# Substitutions in a minibinder against a bacterial ArsR-type protein

The starting design was a three-helix minibinder of 70 residues, set against a bacterial HTH arsR-type domain-containing protein.

Target sequence: MIAQYEKLFKALGDKSRLRILKMLELRPMCVCEIRYILKLSQPTVSGHLKILKEAGLVKDKKNGLWVTYSIKKDRLNNGVLNILKNLEKDSQIRKDLKLVESISREIVSRL

Starting binder: MSEDYEEFYNKLKDFVSELLPDNKELKEFAISKLEEEFDDFIKDNKEGYSLAEMIGKVGRPLVKELRKKE

In silico complex, binder last:
Amino acid sequence: MIAQYEKLFKALGDKSRLRILKMLELRPMCVCEIRYILKLSQPTVSGHLKILKEAGLVKDKKNGLWVTYSIKKDRLNNGVLNILKNLEKDSQIRKDLKLVESISREIVSRL
Amino acid sequence: MSEDYEEFYNKLKDFVSELLPDNKELKEFAISKLEEEFDDFIKDNKEGYSLAEMIGKVGRPLVKELRKKE
């Protein structure tokens, strides 16, 4: 119980990880798409995703040659997503979400 | 101050309070810590996603308090 709270608090204490969570609310995404929007290196994004996964906030799934991440739905995570709902009004979050709607893995992978 | 950020802050308070064990002293400590971070947020005119970051900053002292009560 205490270790779960510690992982959760750690996971939520980073601006990039909050941006990832808001993006994943829209749809599952690969590391390449997340990296493209955040403008961060692949090791950095993979490190963020590991922290989110260890906190139980996201899960991964292998789809052939790529790995996609999605929100892990449960009662605790629903509470987290509820407090993050108001972030939809944040200027950076709005920019992020517009990009999520306009890109795809196939487009970003050619870059 | 923006009323949107006050609503967001109130949701954070409720979430943190519900997440913690039924321990009045611990919940009051968590709420006091969140209030301190929110006051800093308003003073510094921070972006909205920084409010969720406050729960991460509150978490380290909370884990210390939880371990003392084990």

On binder helix 1, Phe15 and Leu19 covered a hydrophobic patch that included target Leu8, Phe9, Leu76 and Ile83. Helix 3 ran from target Leu18 past Phe9 to Ile2. All complexes were modeled, and the binding outcomes are predictions drawn from them, not measurements.

Each round altered the best binder so far, called the reference, and substitutions were carried forward only where stated.

## Round 1: Leu12 to Met, Leu51 to Ser, Gly59 to Asn

Binder Leu12, on helix 1, rested against target Ile83. On helix 3, Leu51 had no steady partner and Gly59 grazed target Phe9. In short, the prediction was worse binding. The variant could not be placed confidently, leaving no contacts to explain the loss.

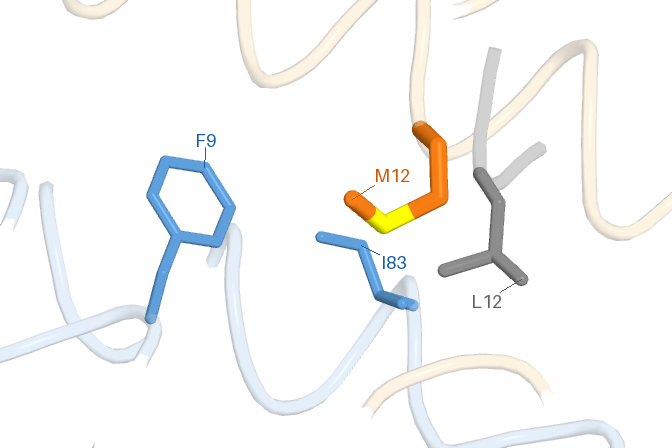
Leu12 to Met near target Phe9 and Ile83, with the old side chain gray, the new one orange and target residues blue. Dashes in these pictures mark polar contacts in a single prediction; the text follows the consensus of the predictions, so the two can differ.

## Round 2: Glu7 to Met, Leu12 to Glu, Leu62 to Met

Binder Glu7 brushed target Asn86, Leu12 lay on target Ile83, and Leu62, on helix 3, made no lasting contact. When assessed, the variant was predicted to underperform the reference by far. No reliable complex emerged; placing a carboxylate against a hydrophobic isoleucine may have been costly.

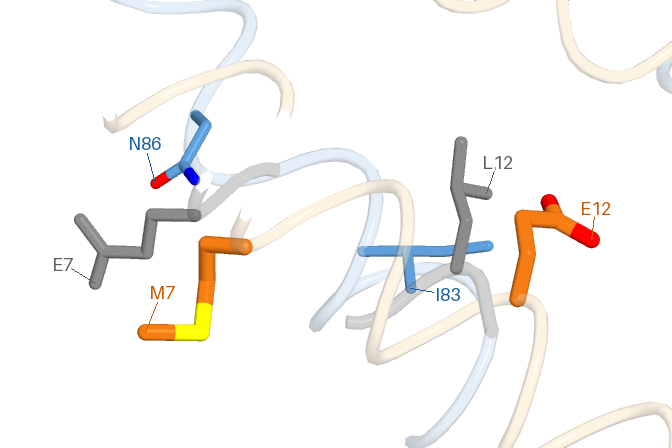
Glu7 to Met and Leu12 to Glu, overlaid on the earlier pose near target Ile83 and Asn86.

## Round 3: Asp4 to Glu, Phe8 to Ile, Ala52 to Leu, Gly59 to Asn

On binder helix 1, Asp4 formed a salt bridge with target Lys89, and Phe8 met target Ile83 and Asn86. On helix 3, Ala52 touched target Leu18 and Gly59 skimmed target Phe9. Predicted binding improved, and all four substitutions entered the reference.

In a shifted pose, Leu52 reached target Leu18, Arg19, Leu87, Asp90, Gln92 and Ile93. Binder Glu4 lost the salt bridge, Ile8 kept only target Asn86, and Asn59 made glancing contacts. Leucine probably filled a pocket that alanine could not, although its contribution was not isolated.

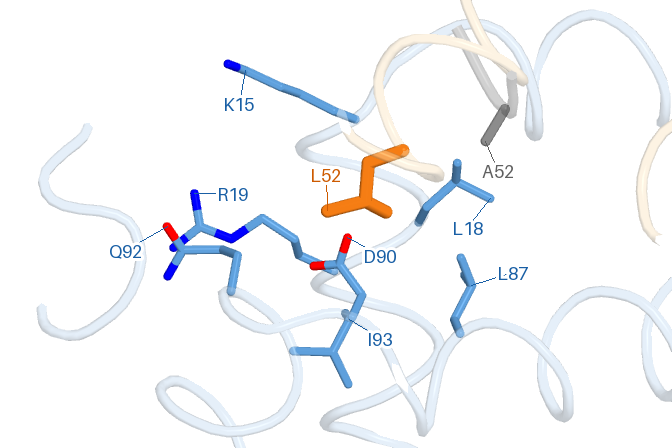
Ala52 to Leu among target Leu18, Arg19, Leu87 and Ile93, with the old binder overlaid on the new pose.

## Round 4: Ile8 to Val, Leu52 to Asn, Val63 to Leu

Binder Ile8 contacted target Asn86, Leu52 occupied its pocket, and Val63, on helix 3, met target Phe9 and Lys10. The computed effect on binding was strongly unfavorable. Placement was uncertain, but asparagine's polar amide plausibly suited the pocket's leucines poorly.

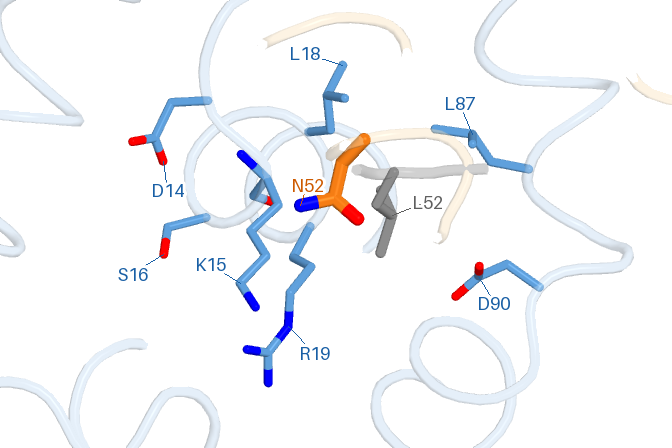
Leu52 to Asn, overlaid on the earlier pose near target Leu18, Arg19 and Leu87.

## Round 5: Glu7 to Ala, Leu26 to Gly, Leu51 to Arg, Ile55 to Leu

Binder Ile55 nestled against target Leu12, Leu18 and Leu87. Lighter contacts joined Glu7 to target Asn86, Leu26 to target Tyr5, and Leu51 to the surface around target Leu87. Binding after these substitutions was predicted to be far worse than the reference's, with no dependable pose. Glycine may have destabilized helix 2, or the altered branching at position 55 may have fitted badly.

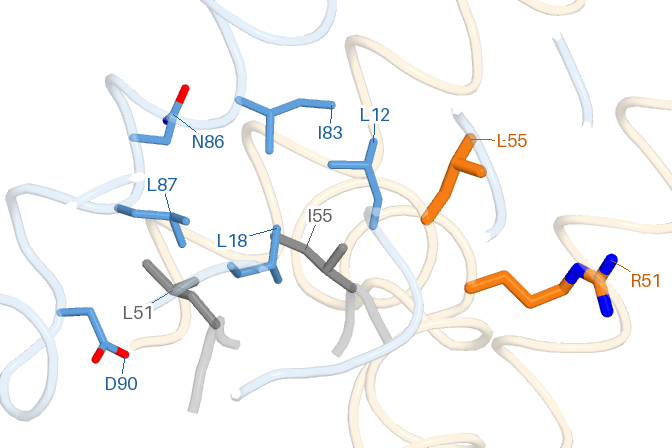
Ile55 to Leu and Leu51 to Arg, overlaid on the earlier pose near target Leu12, Leu18 and Leu87.

## Round 6: Lys11 to Glu, Leu52 to Thr, Arg67 to Tyr

Binder Lys11, on helix 1, hydrogen-bonded to target Asn86 and the backbone of target Asn82. Leu52 filled the pocket, and Arg67 sat near the like charge of target Lys10. With these swapped in, the design ended up a much weaker predicted binder, without a settled pose. Glutamate cannot donate lysine's hydrogen bonds and threonine lacks leucine's reach, which may have outweighed any relief of repulsion.

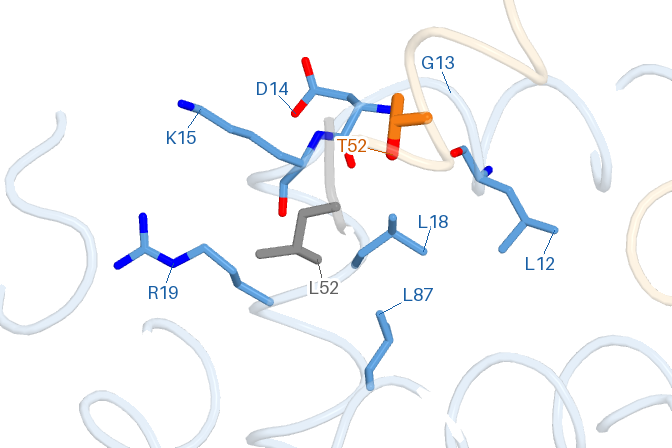
Leu52 to Thr, overlaid on the earlier pose near target Leu18, Arg19 and Leu87.

## Round 7: Glu7 to Met, Phe15 to Gln, Val16 to His, Leu20 to Val

Binder Phe15, Val16 and the loop residue Leu20 converged on target Phe9, with Phe15 also covering target Leu8 and Val80. Glu7 grazed target Asn86. In brief, much worse binding was expected. The model gave no trustworthy arrangement, perhaps because polar side chains now faced the hydrophobic patch.

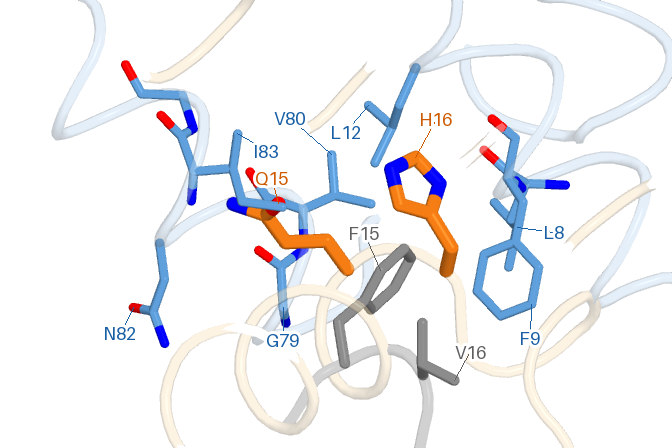
Phe15 to Gln and Val16 to His, overlaid on the earlier pose near target Leu8, Phe9 and Val80.

## Round 8: Leu20 to Lys, Leu52 to Arg, Arg67 to Asn

Binder Leu20 lay against target Tyr5 and Phe9, Leu52 sat in the pocket, and Arg67 neighbored target Lys10. On assessment, predicted binding fell far short of the reference. New contacts could not be assigned, but arginine at position 52 would probably bring positive charge close to target Lys15 and Arg19.

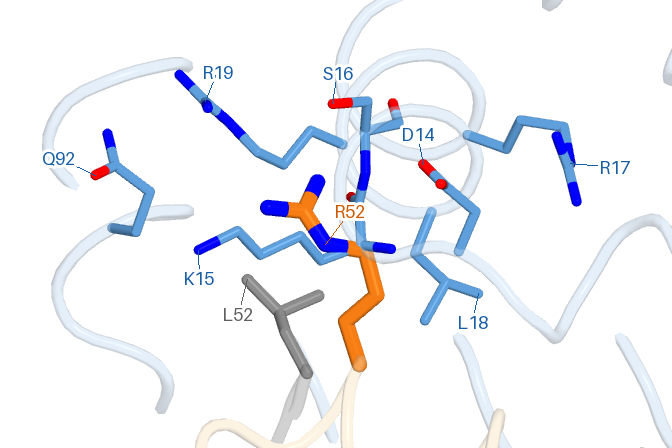
Leu52 to Arg, overlaid on the earlier pose near target Lys15, Leu18 and Arg19.

## Round 9: Glu7 to Ser, Asp14 to Ser, Val63 to Ala

On binder helix 1, Glu7 just reached target Asn86 and Asp14 had no steady partner. Val63 pressed on target Phe9 and Lys10. Modeled binding improved greatly over the reference, and all three substitutions were kept.

Ala63 retained both partners, while the serines made little or no contact. Binder Phe15 gained target Asn82 and Asn86, and Glu18 hydrogen-bonded to that same Asn82, as binder Ile8 and Lys11 lost contacts. Alanine may have let helix 3 settle more comfortably, but the contacts did not clearly explain so large a gain.

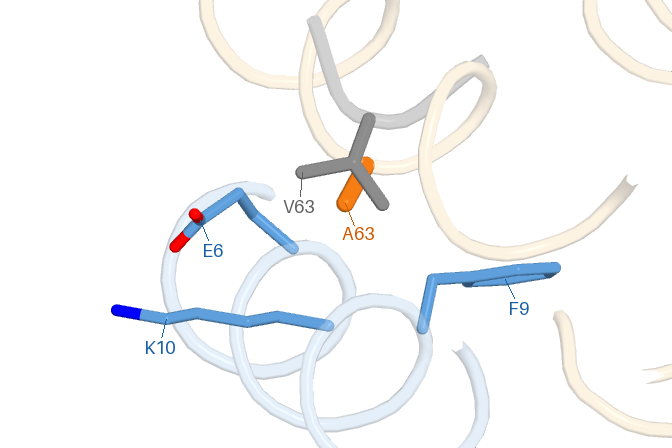
Val63 to Ala beside target Glu6, Phe9 and Lys10.

## Round 10: Phe15 to Tyr, Glu18 to Tyr, Arg60 to Ile

Binder Phe15 lay on target Asn82, Ile83 and Asn86, Glu18 hydrogen-bonded to target Asn82, and Arg60 covered target Gly13. The predicted effect was highly unfavorable, and the binder's position was unresolved. The two tyrosines may have crowded helix 1 against the target.

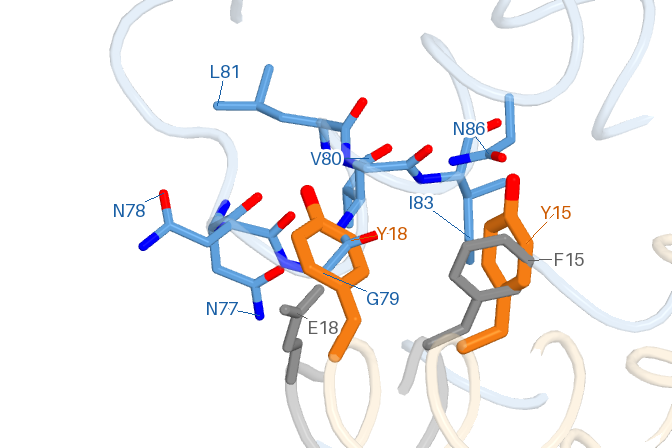
Glu18 to Tyr and Phe15 to Tyr, overlaid on the earlier pose near target Gly79, Asn82 and Ile83.

## Round 11: Glu18 to Ser, Leu19 to Met, Glu53 to Tyr

Binder Glu18 bonded to target Asn82, Leu19 sat in the patch around target Leu8 and Phe9, and Glu53 formed a salt bridge with target Lys15. Computed binding afterward was far poorer than that of the reference. With no convincing pose, lost polar pairings and a poorer fit of methionine both remained possible causes.

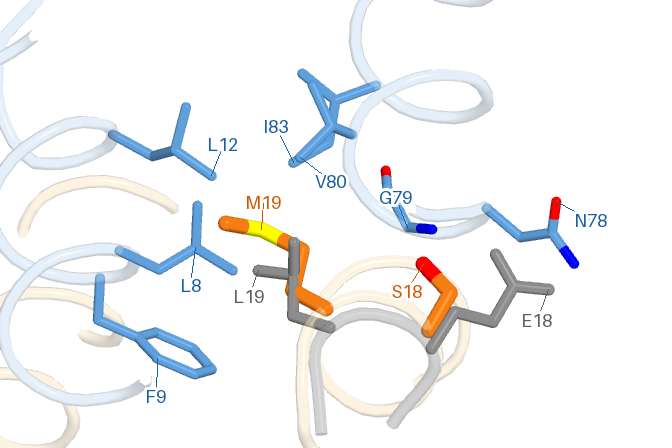
Leu19 to Met and Glu18 to Ser, overlaid on the earlier pose near target Leu8, Phe9 and Val80.

## Round 12: Glu18 to Asp, Leu20 to Met, Glu70 to Gln

Binder Glu18 hydrogen-bonded to target Asn82, Leu20 touched target Tyr5 and Phe9, and the terminal Glu70 met target Ile2 and Ala3. Swapping in the three residues gave a stronger predicted binder, which became the reference.

Asp18 lost the hydrogen bond, Met20 kept only target Tyr5, and Gln70 kept both partners. Meanwhile, binder Glu4 gained a salt bridge to target Lys89, and Ser7 and Ile8 engaged target Asn86. The benefit may therefore have been indirect, or have come from removing a negative charge near target Glu6.

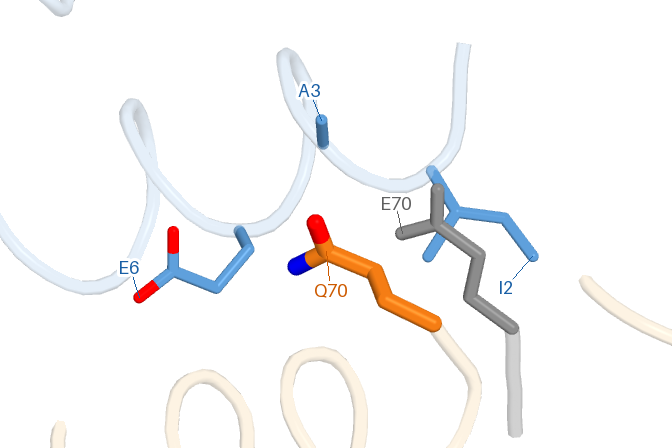
Glu70 to Gln beside target Ile2, Ala3 and Glu6.

## Round 13: Lys11 to Tyr, Asn59 to Phe, Ala63 to Gly

Binder Lys11 hydrogen-bonded to target Asn82 and Asn86, Asn59 touched target Leu12, and Ala63 met target Phe9 and Lys10. Put briefly, the prediction was far worse binding.

Phe59 added contacts with target Phe9 and Ile83, but Tyr11 and Gly63 only skimmed the surface, and binder Glu4 and Ser7 lost polar bonds. The extra packing apparently could not offset those losses or glycine's tendency to loosen a helix.

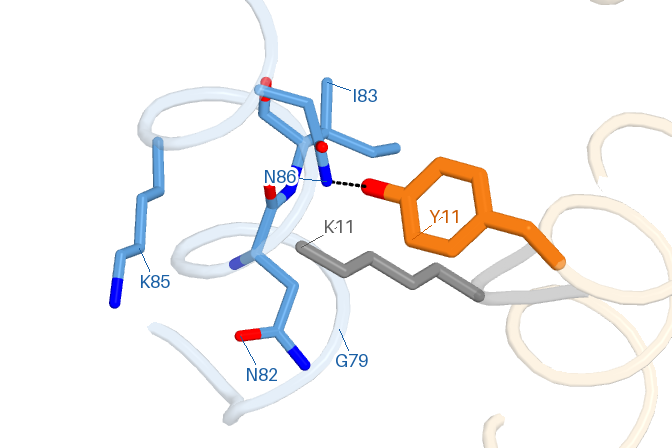
Lys11 to Tyr beside target Asn82, Ile83 and Asn86.

## Round 14: Lys11 to Leu, Leu19 to Val, Gln70 to Ile

Binder Lys11 held both target asparagines, Leu19 contacted target Tyr5, Leu8, Phe9 and Leu76, and Gln70 met target Ile2 and Ala3. Once assessed, the variant greatly underperformed the reference in predicted binding and had no clear placement. Leucine's side chain cannot hydrogen-bond, and valine was probably too short to span the patch.

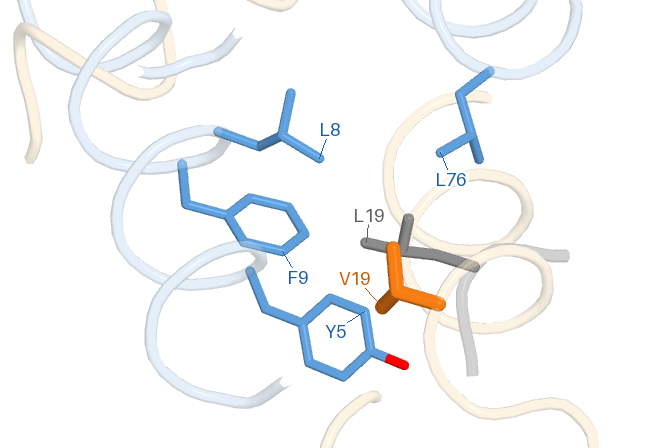
Leu19 to Val, overlaid on the earlier pose near target Tyr5, Leu8, Phe9 and Leu76.

## Round 15: Lys11 to Ser, Leu12 to Val, Gln70 to Lys

Binder Lys11 bridged target Asn82 and Asn86 and, like its neighbor Leu12, leaned on target Ile83. Gln70 touched target Ile2 and Ala3. Modeled binding deteriorated sharply versus the reference.

Ser11 kept a hydrogen bond only to target Asn86, Val12 lost steady contact, and Lys70 formed a salt bridge with target Glu6. The shorter side chains at positions 11 and 12 likely cost more than the new bridge returned.

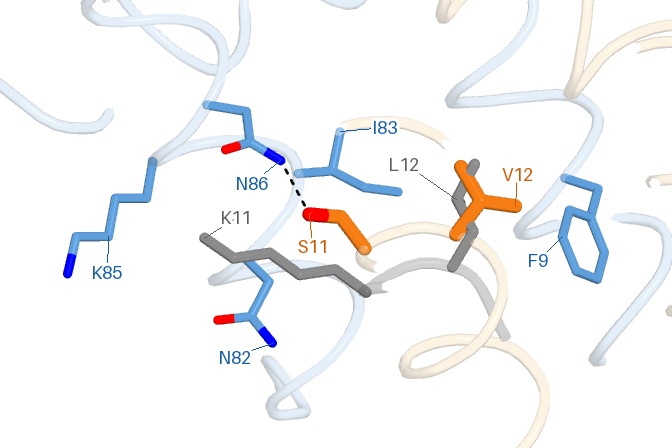
Lys11 to Ser and Leu12 to Val beside target Asn82, Ile83 and Asn86.

## Round 16: Val16 to Ile, Met20 to Phe, Leu52 to Ile, Leu66 to Ile

Binder Val16 touched target Phe9, Met20 touched target Tyr5, and Leu52 filled the pocket. Leu66, late in helix 3, spanned target Tyr5, Glu6 and Phe9. The expected effect on binding was very unfavorable.

Ile16 and Phe20 kept their partners. Ile52 gained a backbone hydrogen bond with target Asp90 but lost target Leu87 and Gln92, and Ile66 retained only target Phe9. Isoleucine branches closer to the backbone than leucine, so shape probably mattered as well as hydrophobicity.

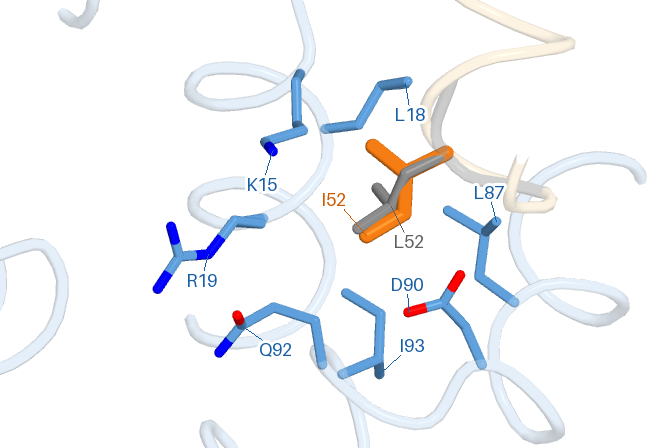
Leu52 to Ile among target Leu18, Leu87, Asp90 and Gln92.

## The final design and the target's preferences

The best design came from round 12 and was predicted to bind far better than the start. It combined the substitutions of rounds 3, 9 and 12.

Final binder: MSEEYESIYNKLKSFVSDLMPDNKELKEFAISKLEEEFDDFIKDNKEGYSLLEMIGKVNRPLAKELRKKQ

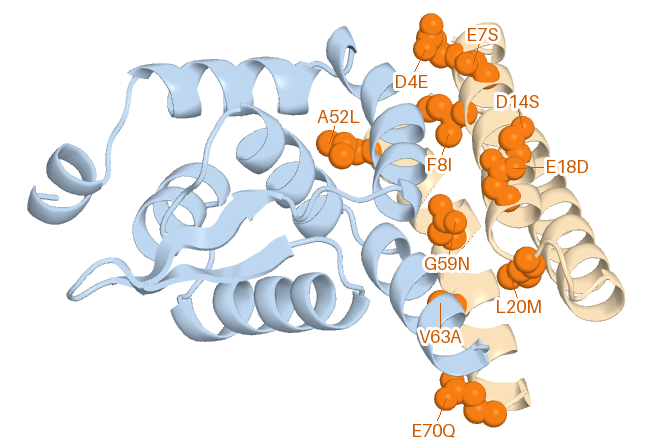
The final complex, with the target pale blue, the binder pale orange and side chains that differ from the start as orange spheres.

Because substitutions always came in groups, preferences at single positions are inferences. The predictions favored leucine at binder position 52, in the pocket lined by target Leu18, Leu87 and Ile93, with binder Ile55 alongside. They also favored a hydrophobic face of binder Leu12, Phe15, Val16 and Leu19 over target Tyr5, Phe9 and Ile83, joined from helix 3 by a small Ala63 and a longer Leu66. At the polar edge, the preferred design set binder Lys11 and Ser7 against target Asn86, and binder Glu4 against target Lys89.

The predictions disfavored designs with polar or charged residues in the pocket or on the hydrophobic face, new glycines within helices, replacements for binder Lys11, or β-branched residues in place of the interface leucines.